The target was dephospho-CoA kinase from Mycoplasmatota.

Target sequence: MKVIGVTGGVASGKTLISDWFEKVHIKVIDADKVYKRLTHTNKEMYQEIIDTFALTEKSNQELDFKSLAKIVFNDKEKLKILNSLTHPYVIKEIEAMIETYRVEDYPLVVLDVPLLFEAGMEKYCDEIICVYADRESQIERLMKRGHLDRKTAIQRIDSQMSLDEKKEKSDYVIDNSWSRDHTYHQFIQILSKLKS

Starting nanobody, numbered sequentially along its chain: QVQLVETGGGLVQAGGSLRLSCAASGNLDPDATMGWFRQAPGKQRELVAAITSSGGTDYADSVKGRFTISRDNTKGSVYLQMNSLKPEDTAVYYCAAAERLFQGRTREYWGRGTQVTVSS

Predicted starting complex, target first:
Amino acid sequence: MKVIGVTGGVASGKTLISDWFEKVHIKVIDADKVYKRLTHTNKEMYQEIIDTFALTEKSNQELDFKSLAKIVFNDKEKLKILNSLTHPYVIKEIEAMIETYRVEDYPLVVLDVPLLFEAGMEKYCDEIICVYADRESQIERLMKRGHLDRKTAIQRIDSQMSLDEKKEKSDYVIDNSWSRDHTYHQFIQILSKLKS
Amino acid sequence: QVQLVETGGGLVQAGGSLRLSCAASGNLDPDATMGWFRQAPGKQRELVAAITSSGGTDYADSVKGRFTISRDNTKGSVYLQMNSLKPEDTAVYYCAAAERLFQGRTREYWGRGTQVTVSS
Repeated sequence: MKVIGVTGGVASGKTLISDWFEKVHIKVIDADKVYKRLTHTNKEMYQEIIDTFALTEKSNQELDFKSLAKIVFNDKEKLKILNSLTHPYVIKEIEAMIETYRVEDYPLVVLDVPLLFEAGMEKYCDEIICVYADRESQIERLMKRGHLDRKTAIQRIDSQMSLDEKKEKSDYVIDNSWSRDHTYHQFIQILSKLKS
Repeated sequence: QVQLVETGGGLVQAGGSLRLSCAASGNLDPDATMGWFRQAPGKQRELVAAITSSGGTDYADSVKGRFTISRDNTKGSVYLQMNSLKPEDTAVYYCAAAERLFQGRTREYWGRGTQVTVSS
């Protein structure tokens, strides 16, 4: 079985590529979906969050962070602490999912992780695809999507490993700076190579 | 694709009230935190109020006691009741939603905004 990492940068269009893999019936492990599922289903992770932030349980393992609204929009340091508590649980679940697909003899599995290199998750991948967009495209897309000024958009882009560095560390690049048809052509060529 | 659409803005006299509404369309995560931001001319966008899926709320100090945020999870809607309005509340008001993601990231959605003008 090959594990194909898919990563990208802020507003590079990584989700489009993962959606196309799903449409051709390739299994996709979406790290954000795994995270979300575990916030509702993993009792040990839930208890660690409660203990760390001295929170009150509301019902059925649903977290009621009275201050969560402020954390999500205003307190990035507490958000980092919250998510660092969940990181080991998400990694363990991803490892289990990869092993399950390996035992079931799937030829290809996609591991979709936005911050794949920053988290050291390239070690799980046999080959890696970087979904690339030129810097100006990233800026314009992020400004439009988030109603951000250019300075703030640049700061958000620069808070991650550069897309040029991710491109250099990857086995394949899909350039999503141009038309959707141009992006799709690259996707099909790479898919053909992965299946050979 | 998630879209947020604000309604209820307009012109009101100081001391008056307005109710803003925001409807989410698309596949917004029901666990998303929702809120209202505002931006006055020449100022930075600031958080006004936020509400979690379970009803936890937070307010900017400048609006505490005057504004109330509420949420209808069945409709995917969020509301801002604005009472005792002051000229300083004049701004474009934006609906926002934020999903928590893996690795300390958030996915944010923003509406196009609705103008609120408070005359003296």

All structures and effects reported here were predicted by a model rather than measured, and real binding may differ.

The first variant changed nanobody Asp29 to Arg in CDR1 and Ala98 to Gly in CDR3. Asp29 had rested against target Lys36, and Ala98 against target Phe73. The pair was predicted to weaken binding greatly, and the starting design remained the incumbent. The complex could not be modelled reliably, but repulsion between arginine and lysine and poorer packing around Phe73 were both plausible causes.

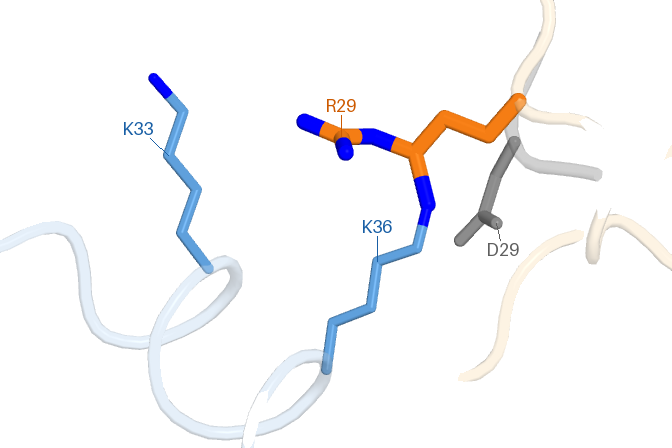
Asp29 to Arg near target Lys33 and Lys36, with the old side chain in gray, the new one in orange and target residues in blue. Throughout, dashed lines are the polar contacts of just the one model drawn; a bond that most other predictions lack is treated as absent in the text.

Next, Asp31 to Glu in CDR1 was paired with Leu101 to Ile in CDR3. Asp31 had hydrogen-bonded to target His40, while Leu101 had touched target Asp32. The calculation disfavored this variant. Both replacements preserved those contacts, yet nanobody Thr33 and Ala50 lost touch with target Phe73, suggesting that conservative mutations had disturbed packing elsewhere.

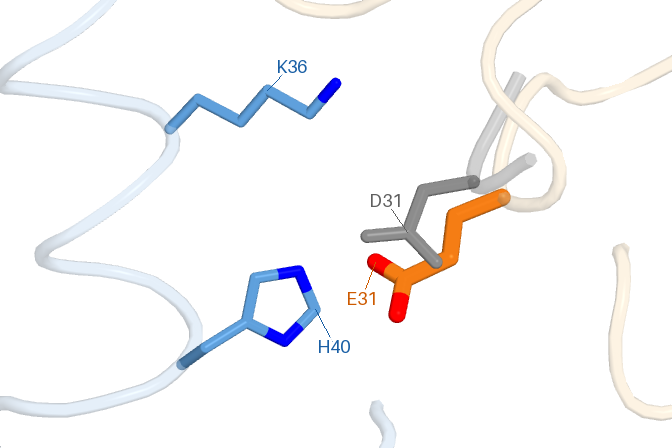
Asp31 to Glu, with target Lys36 and His40.

Within CDR3, Phe102 to Leu accompanied Thr106 to Ser. Phe102 had nestled among target Ala31, Asp32, Tyr35, His87 and Val90, its backbone hydrogen-bonded to Asp32, whereas Thr106 had only grazed target Val72 and Leu79. Predicted binding diminished sharply. No dependable structure emerged; leucine may have filled the ring's pocket poorly, although its effect was not separated from the serine's.

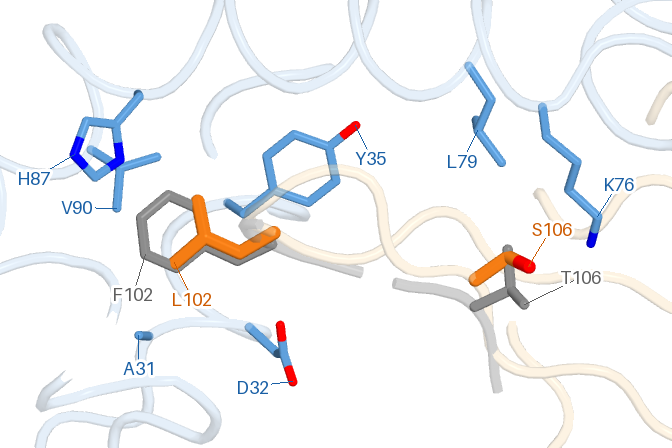
Phe102 to Leu and Thr106 to Ser, with target residues including Tyr35, Leu79, His87 and Val90.

Another variant combined Thr33 to Tyr in CDR1 with Arg105 to Gln in CDR3. Thr33 had met target Ala69, Val72 and Phe73, and Arg105 had formed a salt bridge with target Asp32 while lying against Pro114 and Leu115. This combination was strongly disfavored by the calculation. The nanobody's placement became uncertain, perhaps because tyrosine crowded its site or because neutral glutamine could not sustain the salt bridge.

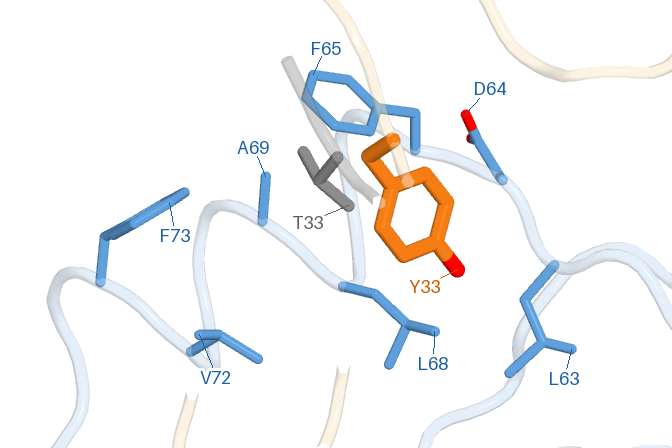
Thr33 to Tyr, with target residues including Leu68, Ala69, Val72 and Phe73.

Ser53 to Gly, at a CDR2 position with no stable target contact, was tested with Phe102 to Tyr in the pocket beside target His87. Predicted binding was essentially unchanged, and the incumbent stayed. Tyr102 retained the pocket contacts and added a hydrogen bond to His87, while nanobody Arg100 gained one to target Tyr35. The pocket apparently tolerated either ring, and the cost of desolvating the hydroxyl may have offset its bond.

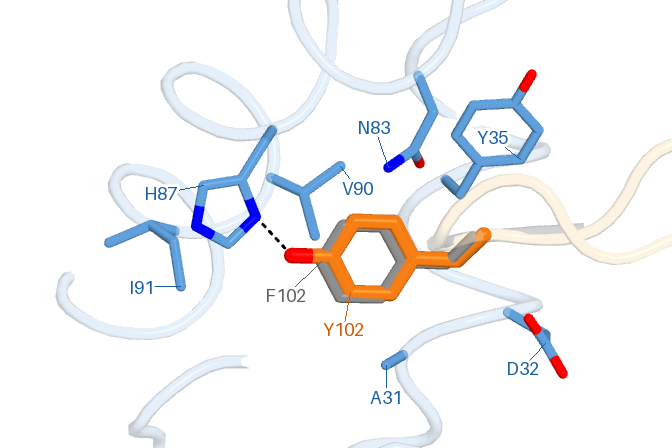
Phe102 to Tyr, with target residues including Asp32, Tyr35, His87 and Val90.

Thr33 to Ile was then joined to Gln103 to Gly in CDR3. Thr33 had faced the patch around target Val72, and Gln103 had lain against target Leu115, hydrogen-bonding to its backbone. These mutations were predicted to weaken binding. The nanobody shifted: Ile33 additionally reached target Leu68, but Gly103 kept only glancing contact, and nanobody Ala50 and Thr52 left target Ala69. Losing the glutamine's anchorage may have outweighed any benefit from isoleucine.

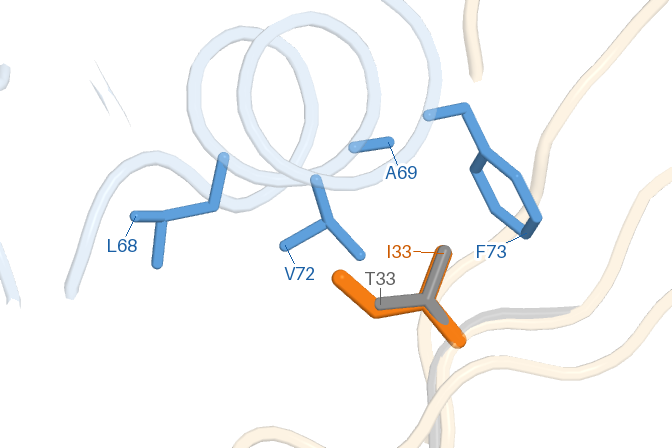
Thr33 to Ile, with target Leu68, Ala69, Val72 and Phe73.

In CDR2, Ser54 to Trp came with Gly56 to Thr. The serine had no consistent partner, and the glycine had only brushed target Lys66 and Ala69. Binding was predicted to diminish. Trp54 found target Glu62 and Phe65, and Thr56 met Lys66, but nanobody Ala50 and Ala96 parted from target Phe73. Added bulk seemed to buy new contacts at the expense of existing hydrophobic ones.

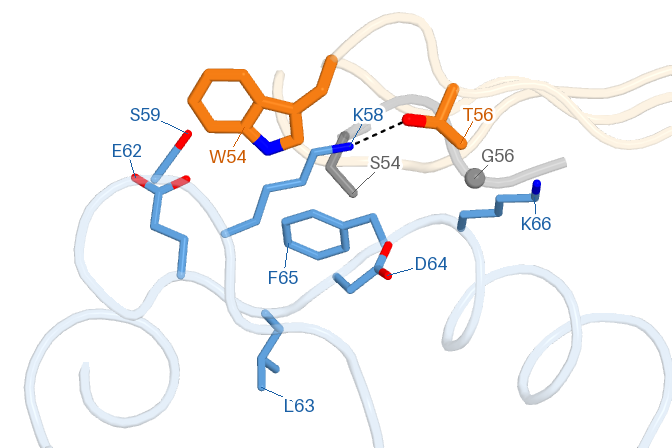
Ser54 to Trp and Gly56 to Thr, with target residues including Glu62, Phe65 and Lys66.

Arg100 to Gly and Glu108 to Asp altered CDR3, where Arg100 had touched target Val72 and Glu108 had formed a salt bridge with target Arg156. The calculation favored the incumbent over this pair. Asp108 kept its bridge, but Gly100 scarcely reached the target, and nanobody Arg105 and Asp31 lost their respective bonds to target Asp32 and His40. Glycine may have loosened the loop.

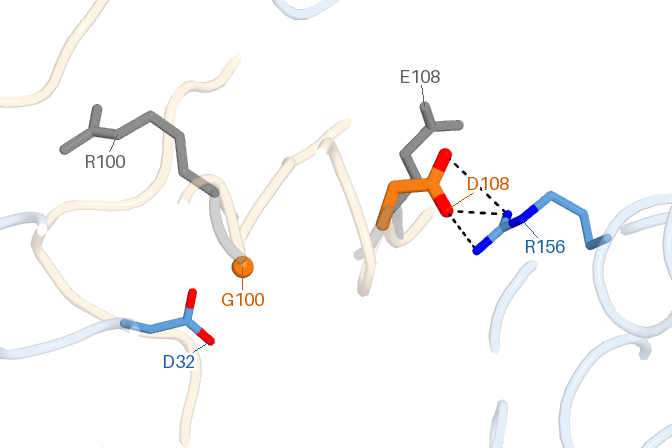
Arg100 to Gly and Glu108 to Asp, with target Asp32 and Arg156 and the old nanobody overlaid on the new pose.

A CDR1 variant carried Asp29 to Trp, Asp31 to Thr and Met34 to Val. The aspartates had engaged target Lys36 and His40, respectively, while Met34 had skimmed target Phe73. Together the mutations weakened predicted binding. The nanobody moved, neither Trp29 nor Thr31 held a lasting contact, and nanobody Thr33 and Phe37 lost Phe73. The acidic residues had probably helped to position the loop.

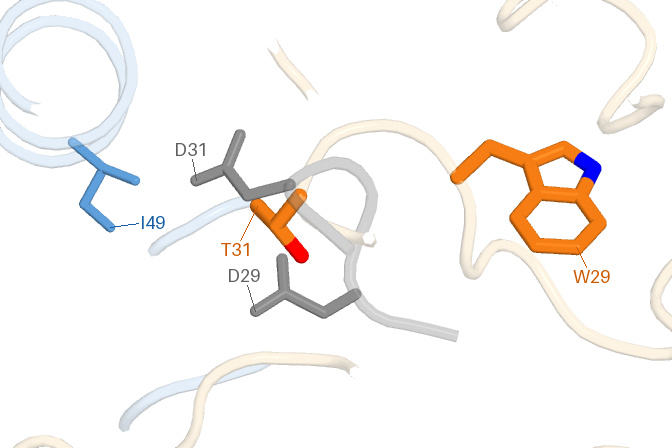
Asp31 to Thr and Asp29 to Trp, with target Ile49 and the old nanobody overlaid on the new pose.

Asp29 to Leu, opposite target Lys36, was coupled with Gly104 to Asp, at a CDR3 position in faint contact with target Leu79 and Asn83. The variant was disfavored by the calculation. Asp104 touched target Lys80 and hydrogen-bonded to Asn83, while Leu29 found no regular partner. The new bond may not have repaid the loss of a negative charge near Lys36.

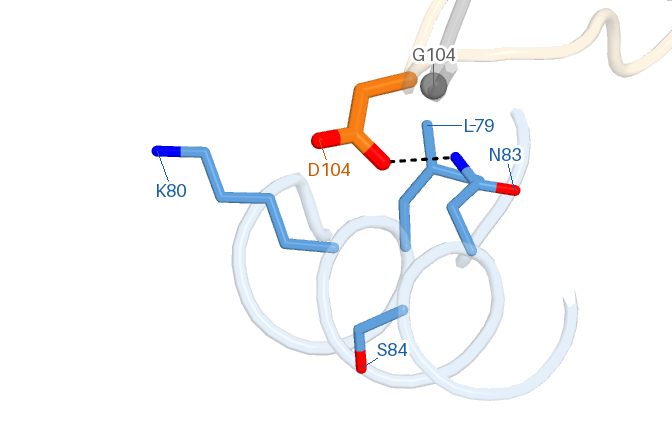
Gly104 to Asp, with target Leu79, Lys80, Asn83 and Ser84.

Ser53 to Arg and Asp58 to Tyr in CDR2 were combined with Leu101 to Tyr. Ser53 had been unengaged, Asp58 had touched target Lys70, and Leu101 had touched target Asp32. This variant was predicted to strengthen binding and became the incumbent. The tyrosines kept the same partners, Arg53 grazed target Asp64, and nanobody Arg100 hydrogen-bonded to target Tyr35, although nanobody Arg107 approached the similarly charged target Arg145. Broader aromatic surfaces may have improved packing, but no mutation could be credited individually.

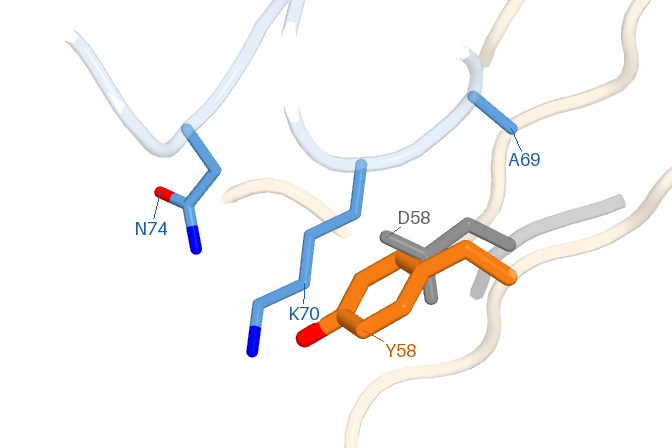
Asp58 to Tyr, with target Ala69, Lys70 and Asn74.

On this background, Asp29 to Ser was paired with Tyr58 to Val. Asp29 had by now formed a salt bridge with target Lys36, and Tyr58 had lain along target Lys70. Binding was predicted to diminish greatly. With no trustworthy model of the complex, the missing charge and smaller packing surface remained only possible explanations.

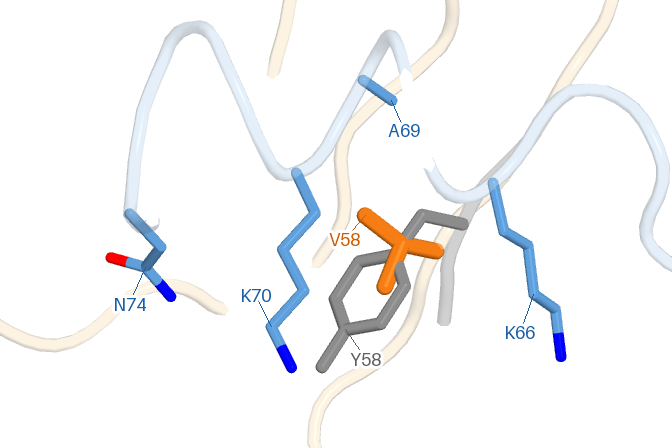
Tyr58 to Val, with target Lys66, Ala69, Lys70 and Asn74.

Arg53 to Phe and Tyr58 to Gly replaced the residues that had brushed target Asp64 and rested on target Lys70, respectively. The calculation heavily disfavored them. Gly58 made no stable contact, nanobody Leu47 left target Phe73, and nanobody Phe53 settled against target Ile49 and Ile50, outside the incumbent's site. Removing one ring and adding another may have drawn CDR2 out of position.

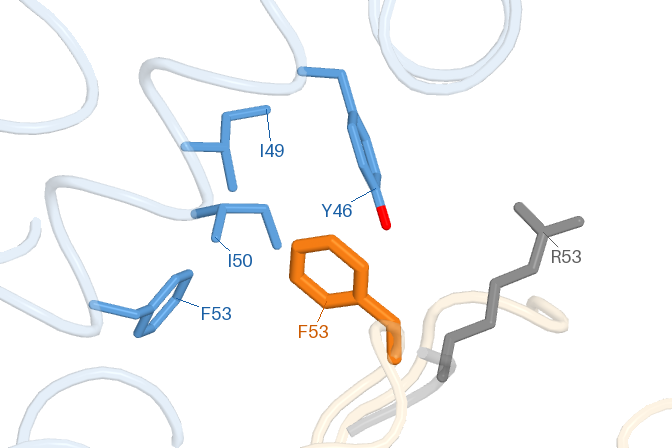
Nanobody Arg53 to Phe, with target Tyr46, Ile49, Ile50 and Phe53 and the old nanobody overlaid on the new pose.

Thr33 to Ile was next combined with Met34 to Ile. In the incumbent, Thr33 had contacted target Phe73, which Met34 had only just reached. The pair was predicted to boost binding and was carried forward. Ile33 spanned target Leu68, Ala69, Val72 and Phe73, while Ile34 remained marginal. A larger aliphatic side chain likely suited this nonpolar patch, and the earlier result with Ile33 may have reflected its Gly103 partner or the different background.

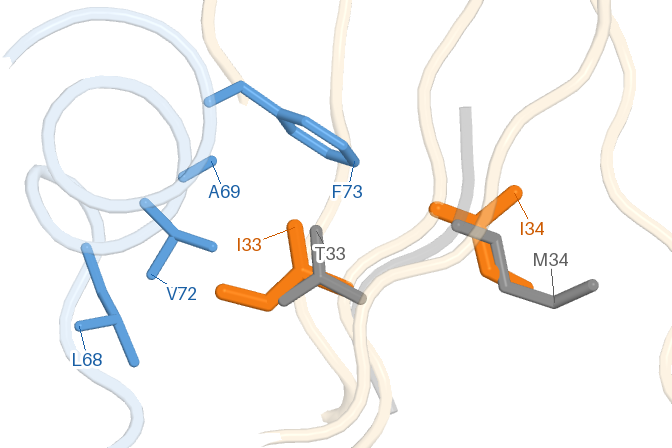
Thr33 to Ile and Met34 to Ile, with target Leu68, Ala69, Val72 and Phe73.

Arg100 to Leu and Glu108 to Tyr followed. Arg100 had hydrogen-bonded to target Tyr35 and touched Leu68 and Val72, and Glu108 had paired with target Arg156. The calculation favored this variant, making it the incumbent. Leu100 fitted against Tyr35, Leu68 and Val72, while Tyr108 covered target Val72 and Phe73 and hydrogen-bonded to the Val72 backbone. Fuller burial of the hydrophobic patch apparently outweighed the polar interactions given up.

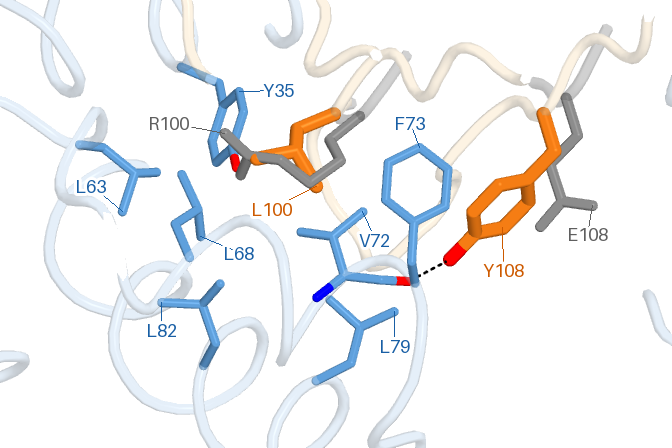
Arg100 to Leu and Glu108 to Tyr, with target residues including Tyr35, Leu68, Val72 and Phe73.

Asp29 to Gln and Ile33 to Glu changed the salt-bridge partner of target Lys36 and the side chain covering target Leu68, Ala69, Val72 and Phe73. Predicted binding weakened severely. Gln29 still hydrogen-bonded to Lys36, but Glu33 lost Leu68 and Phe73, and nanobody Arg53 and Ser54 lost hydrogen bonds to target Asp64. A carboxylate on a nonpolar surface was probably costly, as the lost salt bridge may also have been.

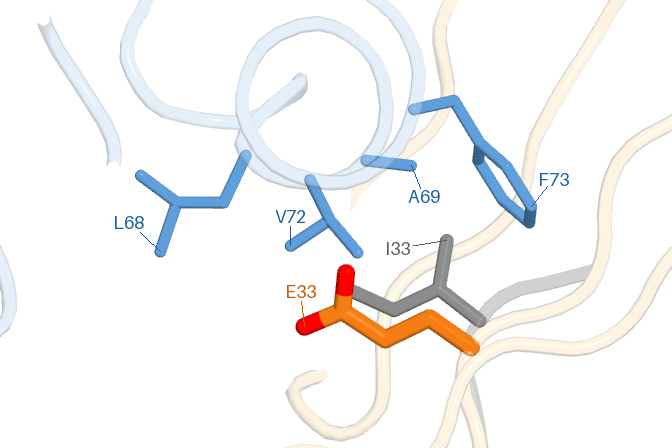
Ile33 to Glu, with target Leu68, Ala69, Val72 and Phe73.

The best design overall carried Thr33 to Ile, Met34 to Ile, Ser53 to Arg, Asp58 to Tyr, Arg100 to Leu, Leu101 to Tyr and Glu108 to Tyr. Together these were predicted to strengthen binding greatly over the start, with a confidently modelled interface.

Final nanobody: QVQLVETGGGLVQAGGSLRLSCAASGNLDPDAIIGWFRQAPGKQRELVAAITRSGGTYYADSVKGRFTISRDNTKGSVYLQMNSLKPEDTAVYYCAAAELYFQGRTRYYWGRGTQVTVSS

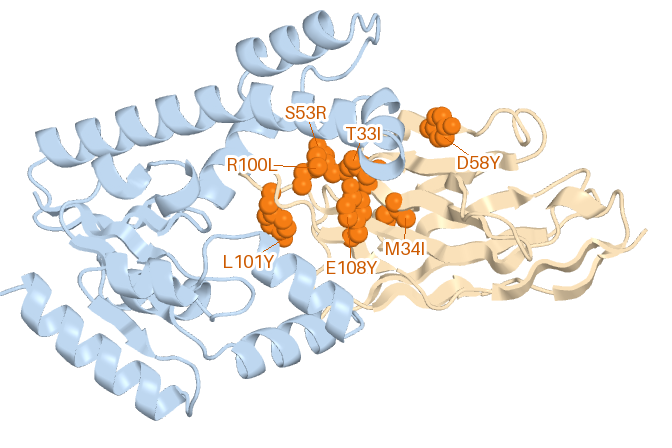
The final complex, with the target in pale blue, the nanobody in pale orange and side chains that differ from the start as orange spheres.

The predictions favored hydrophobic cover for target Leu68, Ala69, Val72 and Phe73, supplied by aliphatic side chains at nanobody positions 33 and 100 and a tyrosine at 108, with Phe37, Leu47, Ala50, Ala96 and Ala98 also surrounding the target's Phe73 ring. They favored aromatic residues at position 102, in the pocket lined by target Tyr35, His87 and Val90, and at positions 58 and 101, against target Lys70 and Asp32. The preferred design also had complementary polar contacts: nanobody Asp29 and Asp31 faced target Lys36 and His40, Arg105 paired with target Asp32, Gln103 bonded to the backbone of target Leu115, and CDR2 residues 52 to 54 engaged target Glu62 and Asp64.

The calculation disfavored variants that replaced nanobody Asp29, put Tyr or Glu at 33, shrank the rings at 58 or 102, enlarged 54 and 56, or introduced glycine at 98, 100 or 103. Because mutations always came in combination, each of these preferences remained an inference, but new contacts were generally not rewarded when established ones were lost around target Phe73.